Design review of a minibinder against a Streptomyces lavendulae alpha/beta fold hydrolase

Target hydrolase, possibly a single domain of the protein: MVDHYAEAIAALPEPPVLVGHSFGGLFVQVLLDRGLGAAGVAVHSAAPRGVPVTQPSAVRAVAGILARPANRSRAVPLPLPRFRRDFAHTLSQEQAVAAHERYVTPETGRIFFESALAPLTSRRRSPFTVDFAKADRAPLLLVGGGLDRIVPASLNRANHRRYRSGTVDYAEFAERTHWTIAQDGWEDVAAHITGWIERHVRP

Starting binder, 75 residues: MLIVIVHADPFLGDRVAALAIDGADSPDPEERRRARETPYYRLREAFERRRPDFRPRPRPSRPGVQIFIFELPPR

This is the structural model for those sequences.
Amino acid sequence: MVDHYAEAIAALPEPPVLVGHSFGGLFVQVLLDRGLGAAGVAVHSAAPRGVPVTQPSAVRAVAGILARPANRSRAVPLPLPRFRRDFAHTLSQEQAVAAHERYVTPETGRIFFESALAPLTSRRRSPFTVDFAKADRAPLLLVGGGLDRIVPASLNRANHRRYRSGTVDYAEFAERTHWTIAQDGWEDVAAHITGWIERHVRP
Amino acid sequence: MLIVIVHADPFLGDRVAALAIDGADSPDPEERRRARETPYYRLREAFERRRPDFRPRPRPSRPGVQIFIFELPPR
């Protein structure tokens, strides 16, 4: 999966600033590690290989998907109660119903299975390997949410701690869930991101 | 400067993400309205609010790749 993204990014006329949420954030980290960006912003990012996922809410969110091998190749249901519990628990019932009906369009669970295989796959063979000590990596911002139950802030802090080199910054927003990009107050997160980009990437 | 949104979300399908961002500039007012109420438009809108010269660029068509490309001109 990520190799096709790398080909597309490499074809651009200049190295871009990469921004991604959740698994898009994981891809940002991998792409930046491959030298394919001028900077990266990984918002509530899924964990690369070498960052253990041990938080109970994160394990709970994924365990049901992995317990059914057929989920690798079929659309994984995301019922309203699970959407509310795991993605957007700060929304009212009315807001959660509207968001679920409008935006939740399940795809296959393939990426969950591929991500779960990373610890069992050699560092060289895993598509989610990051050289945390890479000497010449472009600047990276990790963004965490204090109320995120899928990618808890403690997982983002562990992800940040794994990096041994380069500019790798972390910002945490205490009131944000996994649904941060659609949650009221996104403007504060976006202002932080855009300000960080302007400080670290020459125009 | 190019800014690229990288989408790989298994619960917000690739087609919905494409419609949400590309549809915001549709000549169809209903498609514009639908697109502008999506999570990915809120990300785009936040950039546009800070930098009104932030604008979309054509993106390559590639199977299995969902990226959205924006230009942020120099100040």
């Amino acid at each position: 999966m990520v190799d096709h993204y790398a080909e597309a990014i490499a074809a651009l006329p200049e190295p871009p600033v990469l921004v991604g949420h959740s698994f898009g954030g994981l891809f940002v980290q991998v792409l930046l590690d491959r030298g394919l960006g001028a900077a990266g912003v990984a918002v509530h990012s899924a964990a690369p290989r070498g960052v253990p996922v041990t938080q109970p809410s994160a394990v709970r969110a994924v365990a049901g998907i992995l317990a059914r091998p057929a989920n690798r190749s079929r659309a994984v249901p995301l019922p309203l109660p699970r959407f509310r519990r795991d993605f957007a628990h700060t929304l009212s019932q009315e807001q959660a119903v509207a968001a679920h009906e409008r935006y939740v369009t399940p795809e296959t669970g393939r990426i969950f299975f591929e991500s779960a295989l990373a610890p069992l796959t050699s560092r060289r063979r895993s598509p989610f390997t990051v050289d945390f000590a890479k000497a010449d990596r472009a600047p990276l911002l990790l963004v965490g949410g204090g109320l995120d139950r899928i990618v808890p802030a403690s997982l983002n802090r562990a992800n940040h701690r794994r990096y041994r080199s380069g500019t790798v910054d972390y910002a945490e927003f205490a009131e944000r869930t996994h649904w941060t990009i659609a949650q009221d107050g996104w403007e504060d997160v976006a202002a932080h991101i855009t300000g960080w980009i302007e400080r670290h990437v020459r125009p | 400067m190019l800014i690229v949104i990288v989408h790989a979300d298994p619960f917000l399908g690739d087609r919905v993400a494409a419609l949400a961002i590309d549809g915001a500039d549709s000549p169809d007012p209903e498609e514009r309205r639908r697109a502008r109420e999506t999570p990915y438009y809120r990300l785009r809108e936040a950039f546009e609010r800070r930098r009104p010269d932030f604008r979309p660029r054509p993106r390559p068509s590639r199977p299995g790749v969902q990226i959205f490309i924006f230009e942020l001109p120099p100040r």

The binder's first strand pairs with the target strand at Val17 and Val19. The loop that follows reaches target Phe23, Phe87, Ile111 and Phe112 and runs alongside target Tyr103 to Glu107. The binder's third helix lies across the target surface from Ile181 to Glu198, while binder residues 62 to 67 meet the target helix bearing His4, Tyr5 and Ala8.

All structures and binding effects described here are computed, not measured. Each candidate is made from, and compared with, the template, meaning the best design so far.

Candidate 1. Binder Leu12 to Thr leaves the ranking about the same. In the loop after the first strand, leucine rests against target Tyr103, whereas the smaller, more polar threonine meets target Trp179. Nearby, binder Asp9 gains hydrogen bonds to target His21 and Phe23, but binder Phe11 leaves target Phe87 and the loop's backbone hydrogen bonds are reshuffled. These gains and losses may cancel, and the template keeps leucine.

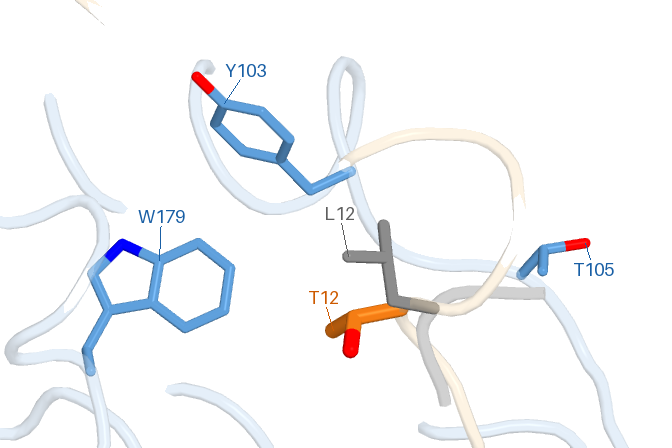
Binder Leu12 to Thr, with the old side chain gray, the new one orange, and target Tyr103, Thr105 and Trp179 blue. Only one of the repeated predictions is pictured each time, with dashes for its possible hydrogen bonds; the discussion ignores those that don't recur across predictions.

Candidate 2. Binder Leu19 to Glu and Leu43 to Phe are together predicted to boost binding. Position 19, in the first helix, has no lasting target contact with either side chain. In the third helix, Phe43 keeps leucine's contact with target Trp186 and also reaches target Val19. The larger ring may fill this hydrophobic surface more fully, or glutamate may help indirectly, but neither edit is tested alone. Both enter the template.

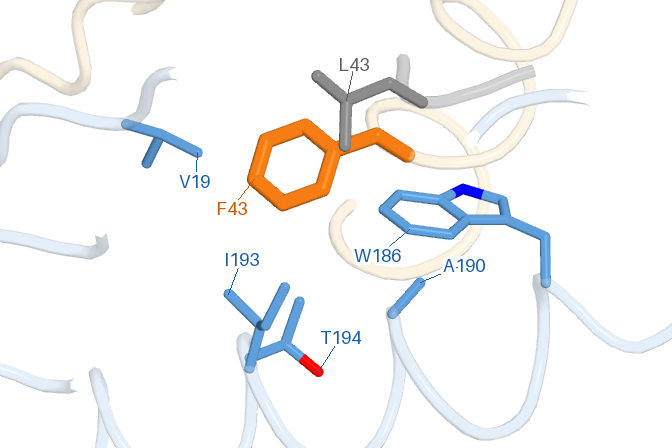
Binder Leu43 to Phe, with target Val19, Trp186, Ala190, Ile193 and Thr194.

Candidate 3. With binder Arg51 to Trp, the design ranks higher. Arginine, in the loop just past the third helix, makes no persistent contact. Tryptophan lies against target Thr194, Ile197 and Glu198 and hydrogen-bonds to that glutamate. An indole offers a broad nonpolar face and an NH donor, which plausibly suits this partly hydrophobic, partly acidic helix surface. Neighbouring contacts shift too: binder Phe47 gives up target Ile197, and binder Ile5 replaces Phe43 against target Val19. Trp51 is carried forward.

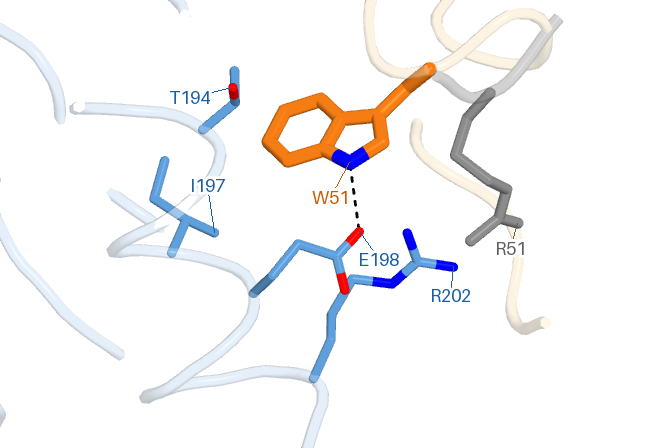
Binder Arg51 to Trp, with target Thr194, Ile197, Glu198 and Arg202.

Candidate 4. Binder Arg62 to Lys makes little difference to predicted binding. This loop arginine touches target Ala8 in the template, while lysine instead forms a salt bridge with target Glu7. Charge pairs on a protein surface compete with water, which may be why the exchange brings no clear advantage. Arg62 stays.

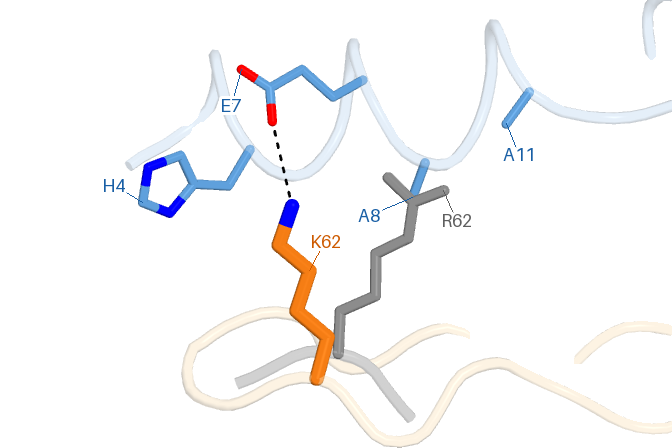
Binder Arg62 to Lys, with target His4, Glu7, Ala8 and Ala11.

Candidate 5. Binder Phe43 to Leu, combined with Val65 to Met, ranks about level with the template. Leucine retains target Trp186 but loses the contact that phenylalanine now has with target Ile181. Methionine adds target Ala8 to valine's contacts with target His4 and Tyr5. Undoing the earlier edit at 43 without evident cost suggests that the ring is not essential, although methionine could be masking a loss. Neither edit is kept.

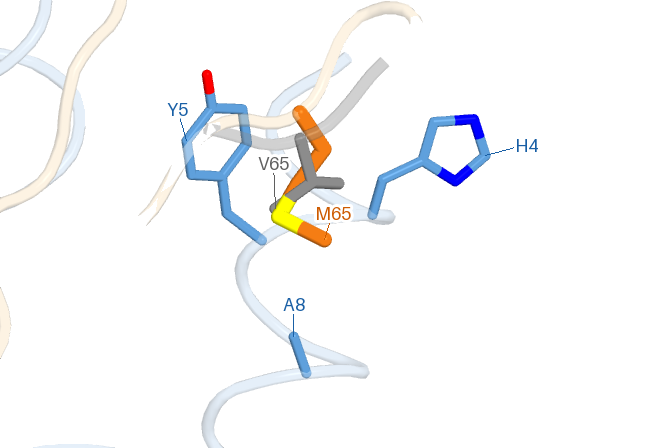
Binder Val65 to Met, with target His4, Tyr5 and Ala8.

Candidate 6. Binder Arg50 to Gly is predicted to bind about as well as the template. Arginine, at the end of the third helix, lies along target Thr194 and forms a salt bridge with target Glu198. Glycine loses both interactions, so they appear to contribute little, perhaps because binder Trp51 already engages the same residues. The template retains Arg50.

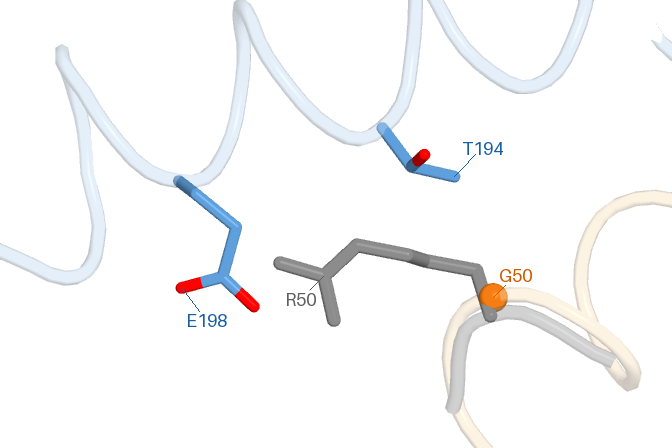
Binder Arg50 to Gly, with target Thr194 and Glu198.

Candidate 7. The ranking holds steady for binder Gln66 to Glu. Both residues hydrogen-bond to target Tyr5 through the binder's loop backbone. That bond does not require a particular side chain, which probably explains why the added charge is tolerated. The edit is set aside.

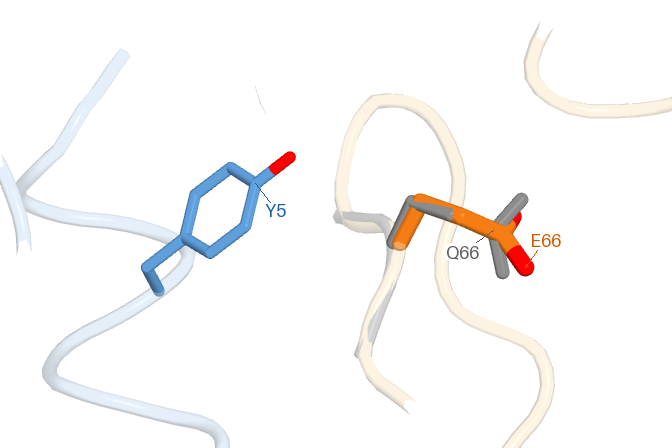
Binder Gln66 to Glu, with target Tyr5.

Candidate 8. Binder Arg42 to Lys has no clear effect on predicted binding. From the third helix, arginine donates a hydrogen bond to the backbone of target Gln183. Lysine preserves the positive charge but loses this bond and only grazes target Trp186. The bond therefore seems dispensable, though Arg42 remains in the template.

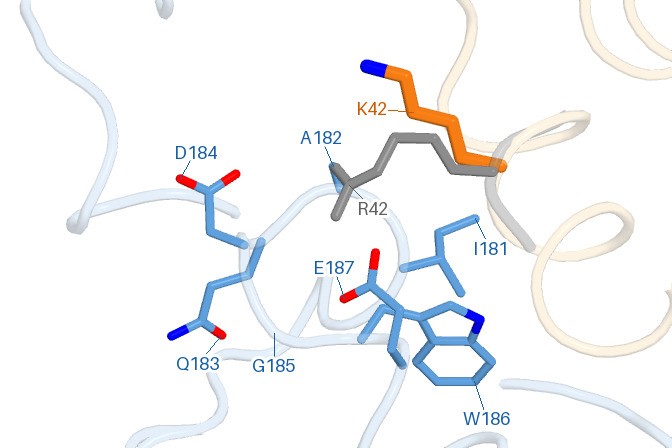
Binder Arg42 to Lys, with the target segment from Ile181 to Glu187.

Candidate 9. Binder Ile5 to Val ranks much like the template. Isoleucine, in the first strand, sits against target Val19, which the shorter valine scarcely reaches. Both are beta-branched residues well suited to strands, so maintaining the strand may matter more than this one side-chain contact. Ile5 is retained.

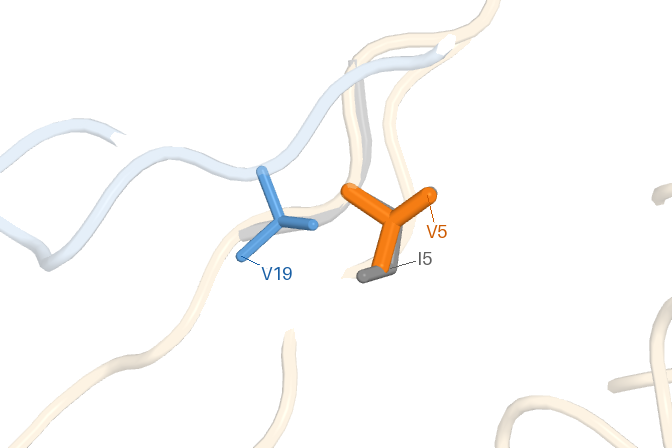
Binder Ile5 to Val, with target Val19.

Candidate 10. Predicted binding is essentially unchanged by binder Pro10 to Leu. The loop proline nestles against target Phe23, Ile111 and Phe112. Leucine covers the same hydrophobic cluster and also touches target Glu107. Either nonpolar side chain appears adequate here, and the template keeps proline.

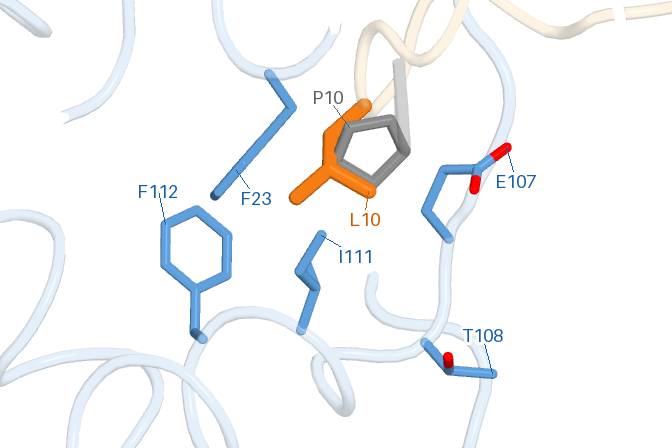
Binder Pro10 to Leu, with target Phe23, Glu107, Thr108, Ile111 and Phe112.

Candidate 11. Binder Trp51 to Tyr is predicted to diminish binding. Tyrosine still touches and hydrogen-bonds to target Glu198, but lacks tryptophan's contacts with target Thr194 and Ile197. Binder Phe47 picks up target Ile197 while losing target Ala190 and Ile193. Since the hydrogen bond survives, the likely advantage of tryptophan is the wider coverage of its fused rings, along with the neighbouring packing it allows. Trp51 stays.

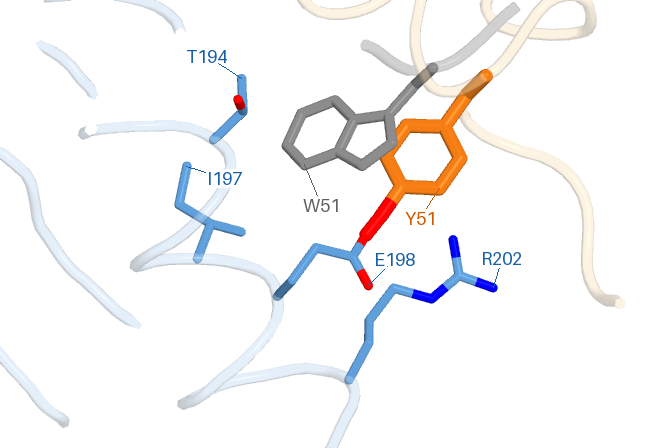
Binder Trp51 to Tyr, with target Thr194, Ile197, Glu198 and Arg202.

Candidate 12. Binder Pro73 to Gln ranks neither clearly higher nor lower. In the binder's tail, both residues make a backbone hydrogen bond to target Arg202. The contact apparently does not need proline's rigidity, and glutamine adds no new one. The template is unchanged.

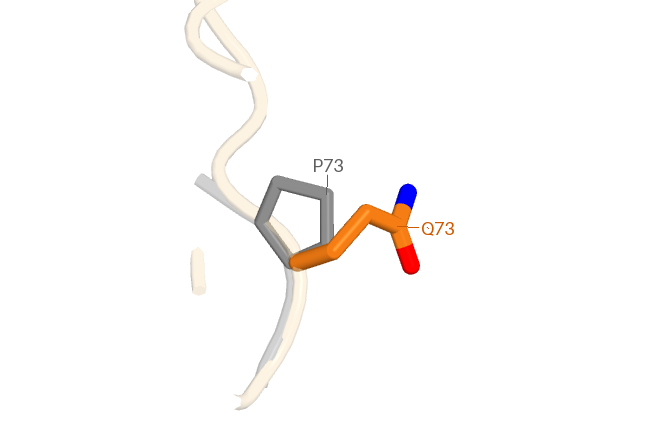
Binder Pro73 to Gln, with no target residue near enough to be drawn.

Candidate 13. Binder Glu37 to Asp and Phe47 to Met together leave predicted binding about where it was. In the second helix, the shorter aspartate gives up glutamate's salt bridge with target Arg102 and makes a backbone hydrogen bond to it instead. In the third helix, methionine keeps phenylalanine's contacts with target Ala190 and Thr194 but misses Ile193. A flexible hydrophobic side chain seems able to stand in for the ring, at least in this pairing. Neither edit is adopted.

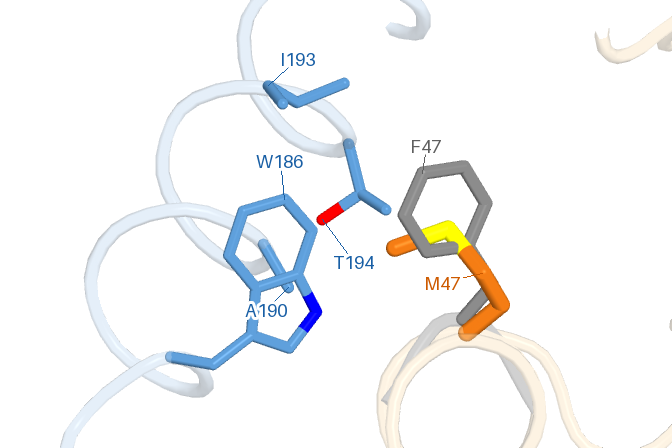
Binder Phe47 to Met, with target Trp186, Ala190, Ile193 and Thr194.

Candidate 14. Pairing binder Arg62 to Leu with Ile67 to Val gives a similar rank to the template. Leucine touches target Ala8 as arginine does, and valine, in the second strand, preserves isoleucine's contact with target Tyr5. The aliphatic portions of these side chains may be all that those contacts require. Both edits are left behind.

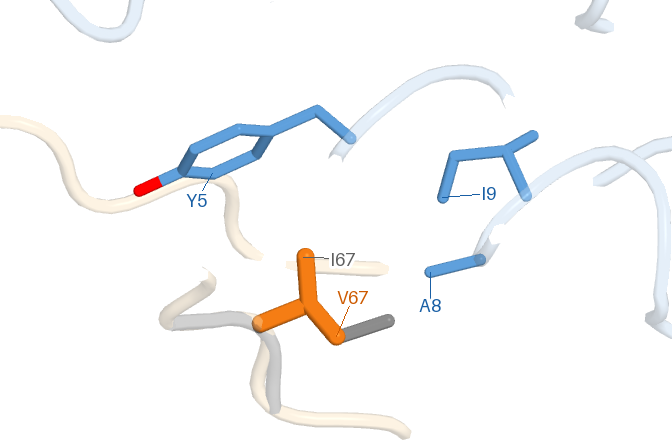
Binder Ile67 to Val, with target Tyr5, Ala8 and Ile9.

Candidate 15. Binder Leu2 to Lys with Arg50 to His is predicted to bind comparably to the template. Lysine loses leucine's packing against target Leu12, Pro13, Glu14 and Pro16, yet maintains the backbone pairing with target Val17. Histidine stays against target Thr194 without arginine's salt bridge to target Glu198. Elsewhere, binder Gly13 and Asp14 gain backbone hydrogen bonds to target Thr105 and Glu107. These bonds and the intact pairing may cushion the losses. The template stays as it is.

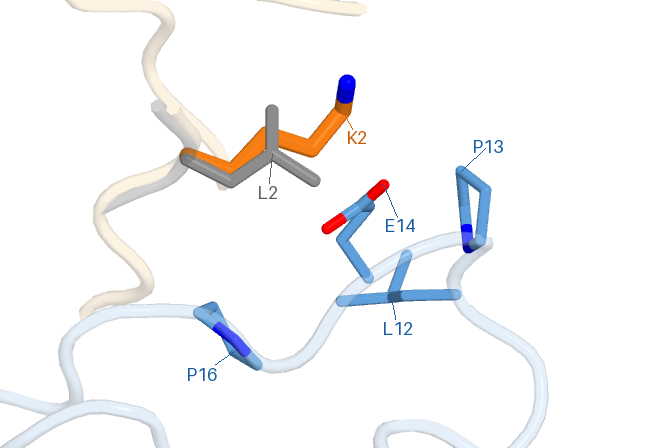
Binder Leu2 to Lys, with target Leu12, Pro13, Glu14 and Pro16.

Candidate 16. Binder Val65 to Phe hardly moves the ranking. Like methionine at this loop position, phenylalanine keeps target His4 and Tyr5 and extends to Ala8. In both cases binder Arg62 loses its own contact with that alanine, so the extra bulk may simply transfer a contact between binder residues. Val65 remains.

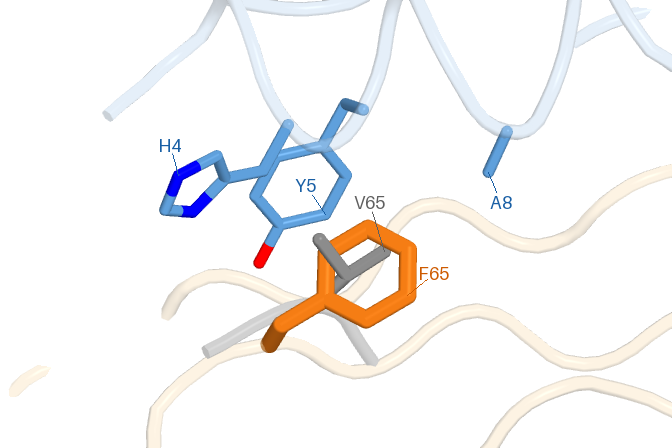
Binder Val65 to Phe, with target His4, Tyr5 and Ala8.

Candidate 17. Binder Leu12 to Ile is predicted to bind better. In the current template, leucine touches target Phe87, Tyr103 and Trp179, while isoleucine touches only Phe87 and Trp179, so the contacts alone do not explain the gain. Branching near the backbone may fit the loop better against these aromatic residues. Threonine is also beta-branched and brings no gain on the starting design, suggesting that hydrophobic bulk matters too. Ile12 joins the template.

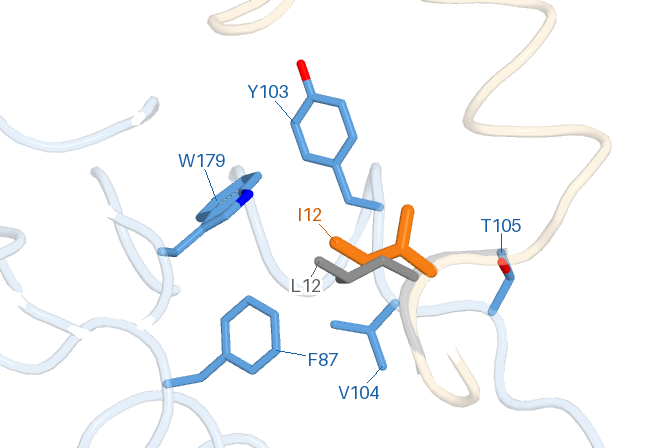
Binder Leu12 to Ile, with target Phe87, Tyr103, Val104, Thr105 and Trp179.

The best design is candidate 17, which carries Leu12 to Ile, Leu19 to Glu, Leu43 to Phe and Arg51 to Trp. It ranks far higher than the starting binder, and its interface is predicted with confidence.

Final binder: MLIVIVHADPFIGDRVAAEAIDGADSPDPEERRRARETPYYRFREAFERRWPDFRPRPRPSRPGVQIFIFELPPR

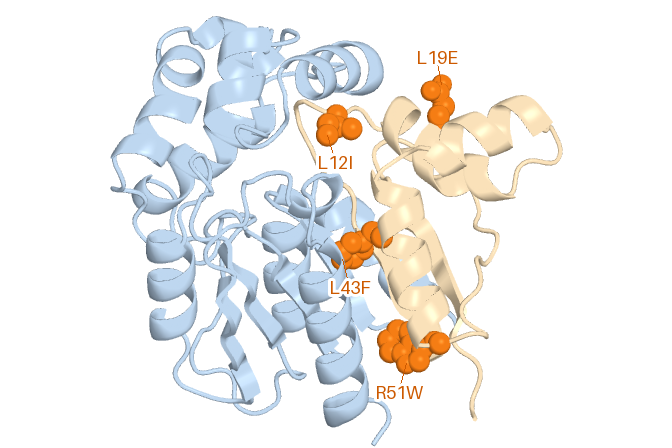
The whole final complex, with the target pale blue, the binder pale orange, and side chains that differ from the start as orange spheres.

The predictions favor a binder that pairs a strand with target Val17 and Val19 and covers the surrounding hydrophobic patches. Binder Val4 and Val6 supply compact side chains along that strand, while Ala8, Pro10 and Phe11 meet the cluster around target Phe23 and Phe112. Of these, only position 10 is varied, and it accepts leucine, so the importance of the others is inferred from contacts.

The clearest predicted preferences are tryptophan at binder position 51, spanning target Thr194, Ile197 and Glu198, and isoleucine at binder position 12, against target Phe87 and Trp179. Hydrophobic residues at binder positions 43 and 47 suit the surface from target Trp186 to Thr194, though the benefit of binder Phe43 cannot be separated from that of Glu19.

The edit to avoid is shrinking binder Trp51 to tyrosine, even though its hydrogen bond survives. The predictions show little reward for salt bridges from binder positions 37, 50 or 62, extra bulk at 65, or new side chains at 66 and 73, where the backbone makes the contact. They favor keeping the strand pairing intact and fitting nonpolar shape closely at binder positions 12 and 51.